Target: ribosome-associated translation inhibitor RaiA, from Flavobacteriaceae.

Target sequence: MEAIFEFVQLDKSENLESFTQKKLNKLENKYNWIVRANVFFKRDENQKPDGYICEIKLSVPGPEIFAQSNENSFEAAIAQTVSDLERQCSKRKAKMTSH

Starting minibinder: NEYDEELLKVGMEAEAKVFKAQKEFHKWLAKNGLATEKGVGLVHSAVHEYKNFVIDAVLDAGDEGMDPKDLKKKLEKELEKILKKLQKKLEKLL

Structure prediction before any mutation:
Amino acid sequence: MEAIFEFVQLDKSENLESFTQKKLNKLENKYNWIVRANVFFKRDENQKPDGYICEIKLSVPGPEIFAQSNENSFEAAIAQTVSDLERQCSKRKAKMTSH
Amino acid sequence: NEYDEELLKVGMEAEAKVFKAQKEFHKWLAKNGLATEKGVGLVHSAVHEYKNFVIDAVLDAGDEGMDPKDLKKKLEKELEKILKKLQKKLEKLL
């Protein structure tokens, strides 16, 4: 799936993009109606050891699906955010099939 | 659409409140020498529990046609419950 990455006042990280892209591709394999993801990485150093923030907005049929996490690493924030997105995707799919 | 835009906004505002609390708890942990794996883990667990509640509550509210004001009250009550429970757990570390 197409994923657009933004590193807010952070250096771009190929490793974080690849890690996120793999998880989003796996999500799209299960929910093939996802059109696009917008992924944002933010760092807030005033809440150590947390402050590694990931936000993901999914473009989908109907209302946008959004999740955000604040963890002690970007990888943890990515994993938690994708998990939250999957939970929402699962419920959206159930509504589509419960016609 | 099944989702009221106002219901989604209420959910996002509720998550913003728990993230603000998360930041304040980390400041408290650092001040008290409790920025440990246990202390941090308790904060994470409470935040994750609330986020899961918010996700479910927003979706259920959309299905039921709930008034956004009622959803907001529900989310505020749950936040108070989770933060009180977290504070009790953190006090045991002192």

Nothing here is measured experimentally: all structures and binding effects are computed predictions.

## Step 1: I55L + D63S

Problem: Binder I55 packs against target D84 and Q88, and binder D63 forms a salt bridge with target K95. Would I55L + D63S be a setback?

Solution: Yes, predicted binding worsens sharply, and no reliable complex emerges. Altered branching, lost charge or both could be responsible.

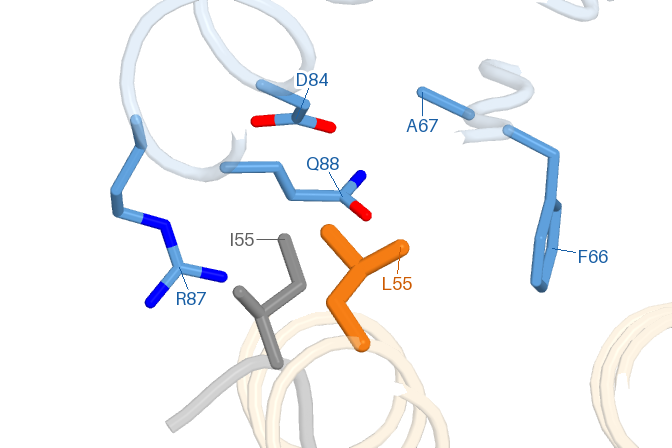
I55L near target D84, R87 and Q88, with the old side chain gray, the new one orange and target residues blue. Here and below, any dashes link polar atoms that lie close in one sampled model; the discussion ignores those that don't recur across predictions.

## Step 2: F19Q

Problem: Binder F19 rests on target strand residues Q68 and N70. In short, what is the expected effect of F19Q?

Solution: It is expected to diminish binding greatly, leaving no dependable pose. Glutamine probably cannot replace the ring's broad, flat packing surface.

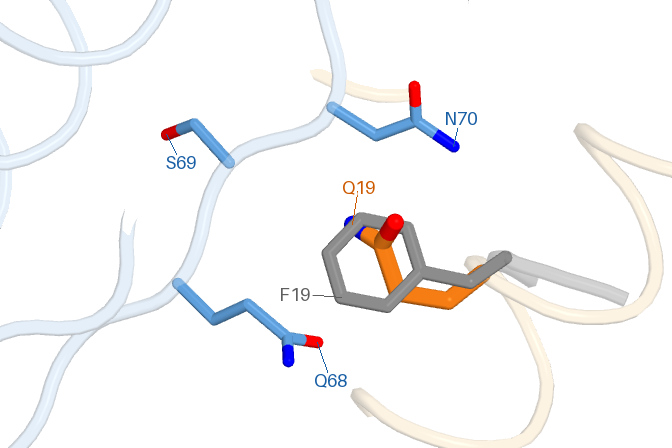
F19Q beside target Q68, S69 and N70.

## Step 3: D63N

Problem: Binder D63 pairs with target K95. Would D63N strengthen the grip?

Solution: No, the predicted grip weakens. N63 only grazes K95, and binder H26 loses target Q47. Asparagine is similar in size but neutral, suggesting that the charge matters.

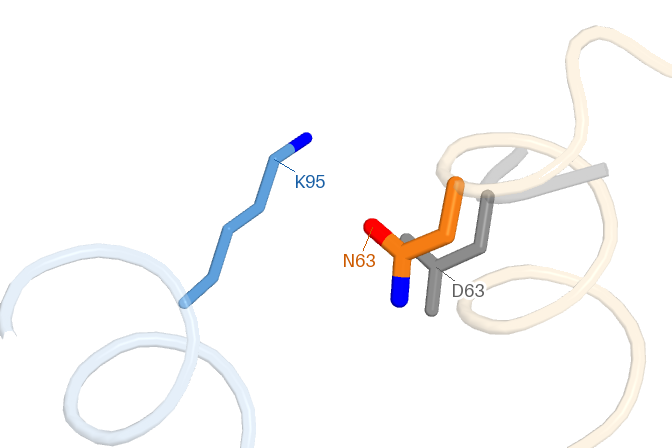
D63N beside target K95.

## Step 4: N1I

Problem: N1, at the binder's tip, has no lasting target contact. Should I expect N1I to leave binding intact, or change it?

Solution: Expect a change for the worse. I1 makes no lasting contact either, while binder L8 gains packing on target P63. The contacts do not explain the decline.

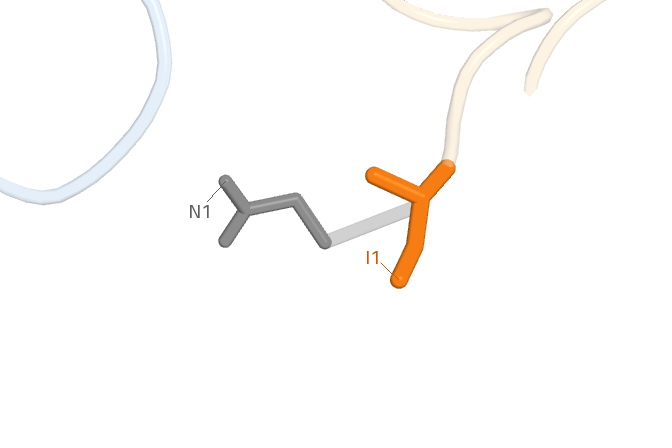
N1I, with the old binder overlaid on the new pose and no target residue close enough to draw.

## Step 5: E2R + D56N

Problem: Binder E2 brushes target K95, and binder D56 forms salt bridges with target R87 and K91. Would E2R + D56N be a step backward?

Solution: Yes, predicted binding falls steeply, with no trustworthy pose. Both mutations remove negative charge near a positive target helix, a plausible cause, though their effects cannot be separated.

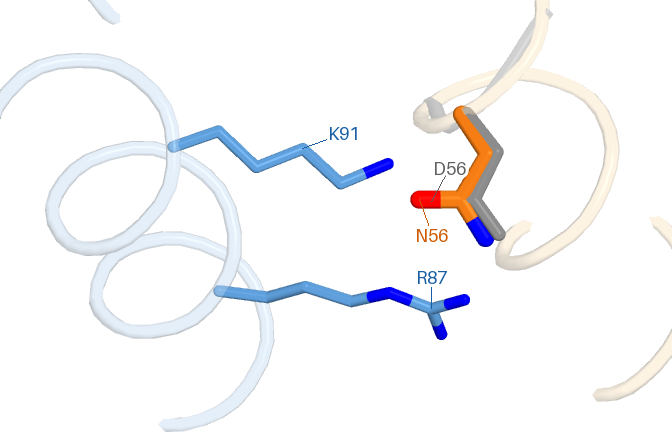
D56N near target R87 and K91, overlaid on the earlier pose.

## Step 6: I55K

Problem: Binder I55 lies against target D84 and Q88. Briefly, what should I55K do to binding?

Solution: It is expected to diminish binding severely, and no convincing complex forms. Although D84 is acidic, this spot probably favors nonpolar packing over a charge that is costly to bury.

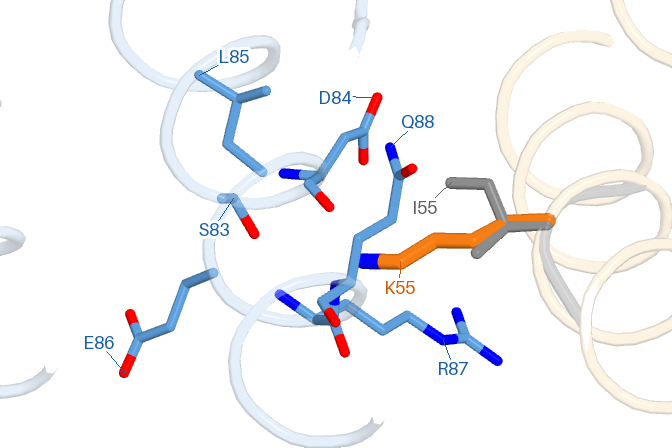
I55K near target D84, R87 and Q88, overlaid on the earlier pose.

## Step 7: N52H + I55M

Problem: Binder N52 packs on and hydrogen-bonds to target R87, while binder I55 contacts target D84 and Q88. Would N52H + I55M tighten the grip?

Solution: Yes, predicted binding strengthens, making this the baseline, the best design so far. M55 keeps both contacts, while H52 only skims target Q80 and D84. Binder D4 gains target P63 and binder E15 hydrogen-bonds to target Q68, though binder H44 loses target N72. Flexible, nonpolar methionine may fit better, but neither mutation can be credited alone.

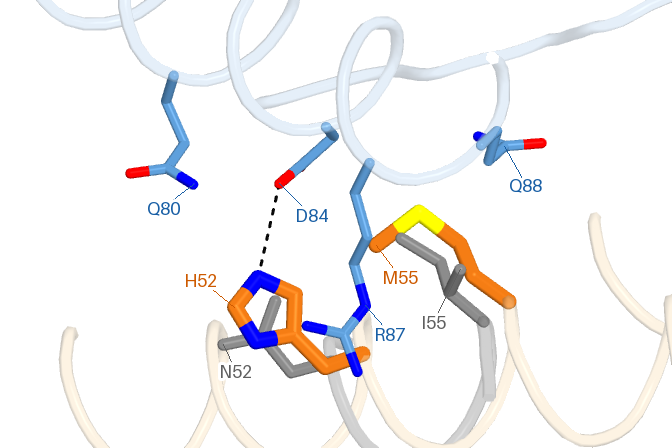
N52H + I55M among target Q80, D84, R87 and Q88.

## Step 8: H48N

Problem: Binder H48 hydrogen-bonds to target E71. Should I expect H48N to preserve binding or alter it?

Solution: Expect it to alter binding for the worse. N48 bonds to target Q80 instead, perhaps a poor trade for the charged partner that the longer histidine reaches.

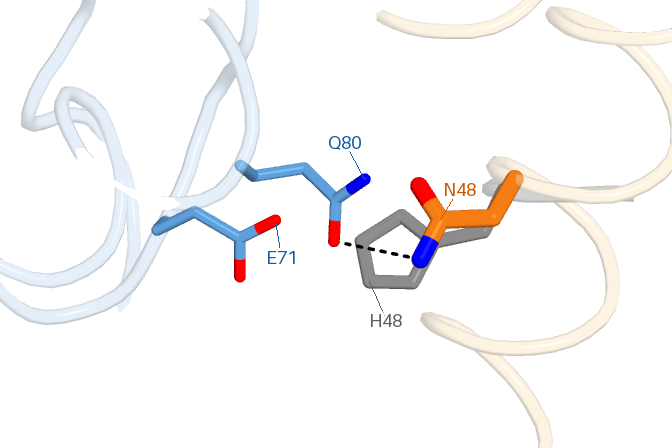
H48N near target E71 and Q80.

## Step 9: H26D

Problem: Binder H26 packs against target loop residues P49 and D50, hydrogen-bonding to D50. Would H26D set the binder back?

Solution: No, it is a predicted step forward and joins the baseline. D26 hydrogen-bonds to target Q47 and packs on Q47 and D50, despite sharing D50's charge. Binder H44 gains a hydrogen bond and packing with target E71, while binder D4, M12 and E15 lose contacts. A smaller polar side chain may suit this loop.

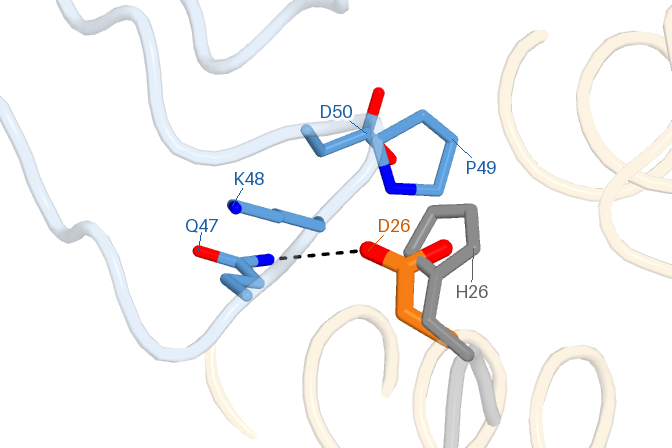
H26D beside target Q47, K48, P49 and D50.

## Step 10: G11Q

Problem: Binder G11 has no persistent target contact. For a short report, what is the expected effect of G11Q?

Solution: It is expected to enhance binding and is carried forward. Q11 hydrogen-bonds to the backbone of target F66. Binder L8 and M12 now pack on F66 and D4 regains target P63, though binder H44 stops packing on E71. Glutamine likely adds reach while steadying the binder's first helix better than glycine.

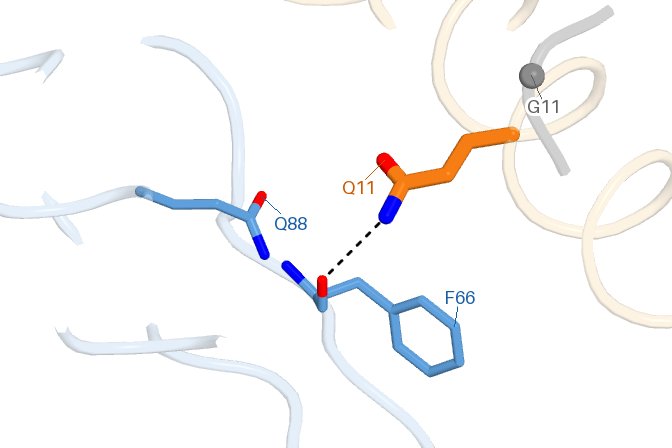
G11Q near target F66 and Q88.

## Step 11: D60P

Problem: Binder D60 makes only glancing contact with target K95. Would D60P firm up the grip?

Solution: No, the modelled grip loosens. P60 has no stable target contact, and binder L8 and E15 lose target F66 and Q68, respectively. Proline may distort the binder's second helix.

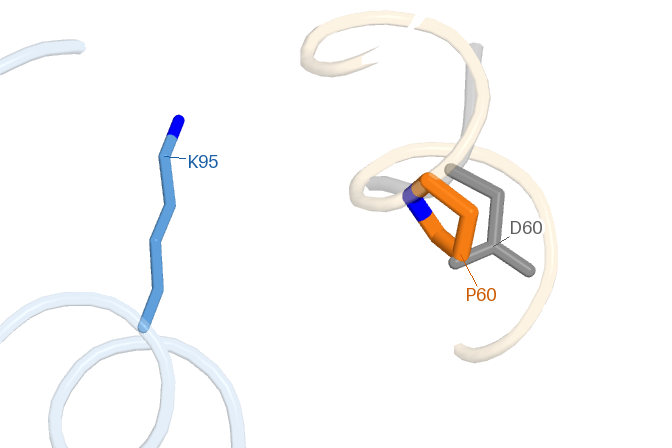
D60P near target K95.

## Step 12: M55Y + L59K

Problem: Binder M55 packs on target D84 and Q88, and binder L59 on target K91 and K95. Should I expect M55Y + L59K to leave binding intact?

Solution: No, expect a large change for the worse, with no credible pose. Tyrosine may crowd the target helix, or lysine may repel the target's lysines; either could suffice.

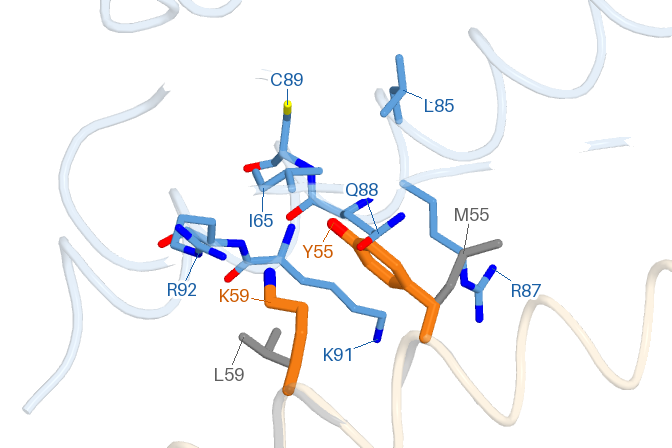
M55Y + L59K near target R87, Q88, K91 and R92, overlaid on the earlier pose.

## Step 13: D26S

Problem: Binder D26 hydrogen-bonds to target Q47 and sits against the like-charged D50. Would D26S be a step backward?

Solution: No, the prediction is more like standing still, and the baseline keeps D26. S26 packs on Q47, binder Q22 gains a hydrogen bond to target N70, and binder K23 contacts target N46. Relief from repulsion may offset the lost bond.

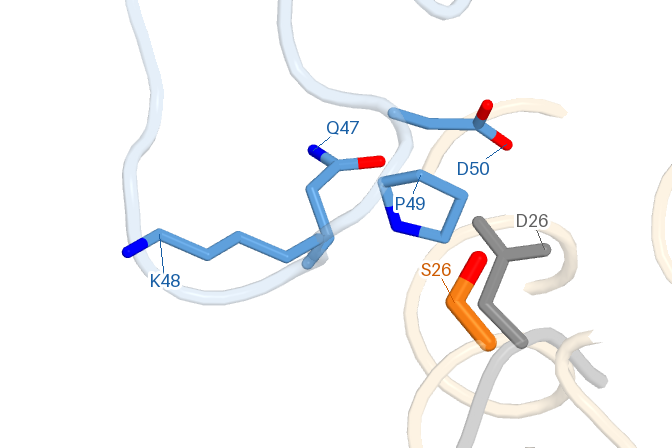
D26S beside target Q47, K48, P49 and D50.

## Step 14: D26L + H44F

Problem: Binder D26 hydrogen-bonds to target Q47, and binder H44 to target D50 and E71. What should D26L + H44F do?

Solution: It is expected to diminish binding greatly. Both new residues pack on D50 without hydrogen bonds. Binder K23 loses its salt bridge to target D44, and binder Q22 and V40 lose packing. Surrounding an acid with nonpolar groups is probably costly, though each mutation's share is unknown.

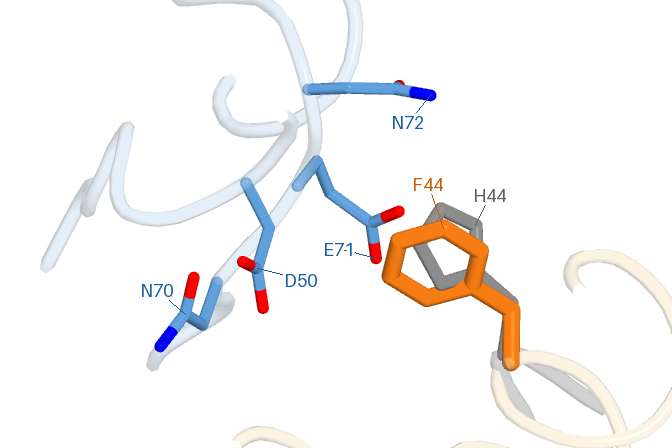
H44F near target D50, N70, E71 and N72.

## Step 15: F19A + V40H

Problem: Binder F19 covers target Q68, S69 and N70, and binder V40 touches target P49. Would F19A + V40H strengthen the hold?

Solution: No, the predicted hold weakens. H40 still packs on P49, but A19 makes no consistent contact. Losing the ring is a likely factor, as in step 2, though V40H may contribute.

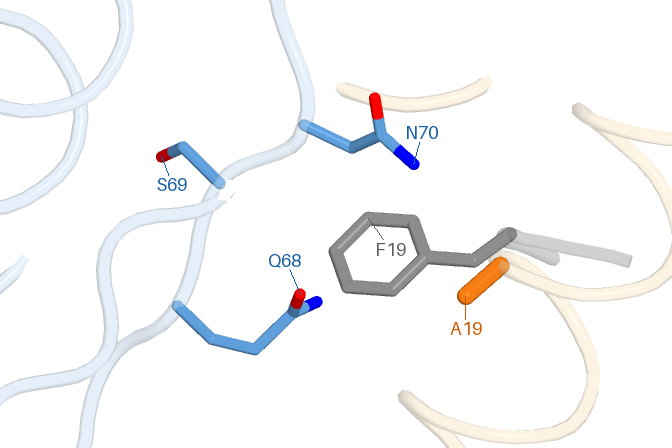
F19A beside target Q68, S69 and N70.

## Step 16: D4I

Problem: Binder D4 packs against target P63. Should I expect D4I to leave binding as it is, or change it?

Solution: Expect a change, much for the worse. The binder adopts a different pose, with I4 on target E64 and F66. The added nonpolar surface may favor a poorer docking arrangement.

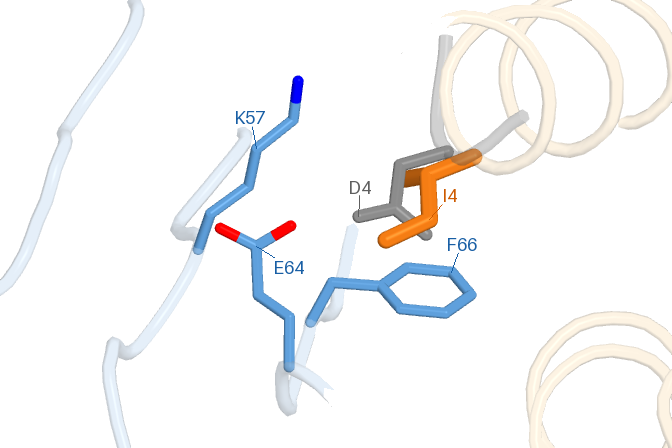
D4I near target K57, E64 and F66, with the old binder overlaid on the new pose.

## What RaiA wants from a binder

The best design carries G11Q + H26D + N52H + I55M and is predicted to bind far better than the starting one.

Final sequence: NEYDEELLKVQMEAEAKVFKAQKEFDKWLAKNGLATEKGVGLVHSAVHEYKHFVMDAVLDAGDEGMDPKDLKKKLEKELEKILKKLQKKLEKLL

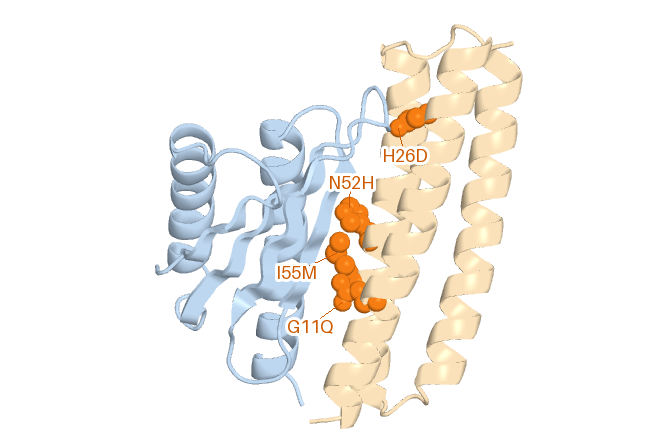
The final complex, with the target pale blue, the binder pale orange and the mutated side chains as orange spheres.

Along the target's strands, the predictions favor an aromatic ring at binder position 19 and glutamine at 11 reaching the backbone of target F66, with binder L8 and M12 packing alongside. Around target D50 and E71, they favor hydrogen-bonding histidines at binder 44 and 48, and a small polar residue, aspartate or serine, at 26.

Against the target's helix, they favor methionine at binder 55 together with histidine at 52, which in the final model bonds to target D84 and packs on R87. Binder L59 supplies packing, while acids at 56 and 63 meet target R87, K91 and K95.

The predictions argue against removing those acids or the ring at 19, placing lysine at 55 or proline at 60, making 26 and 44 both nonpolar, and putting isoleucine at 1 or 4.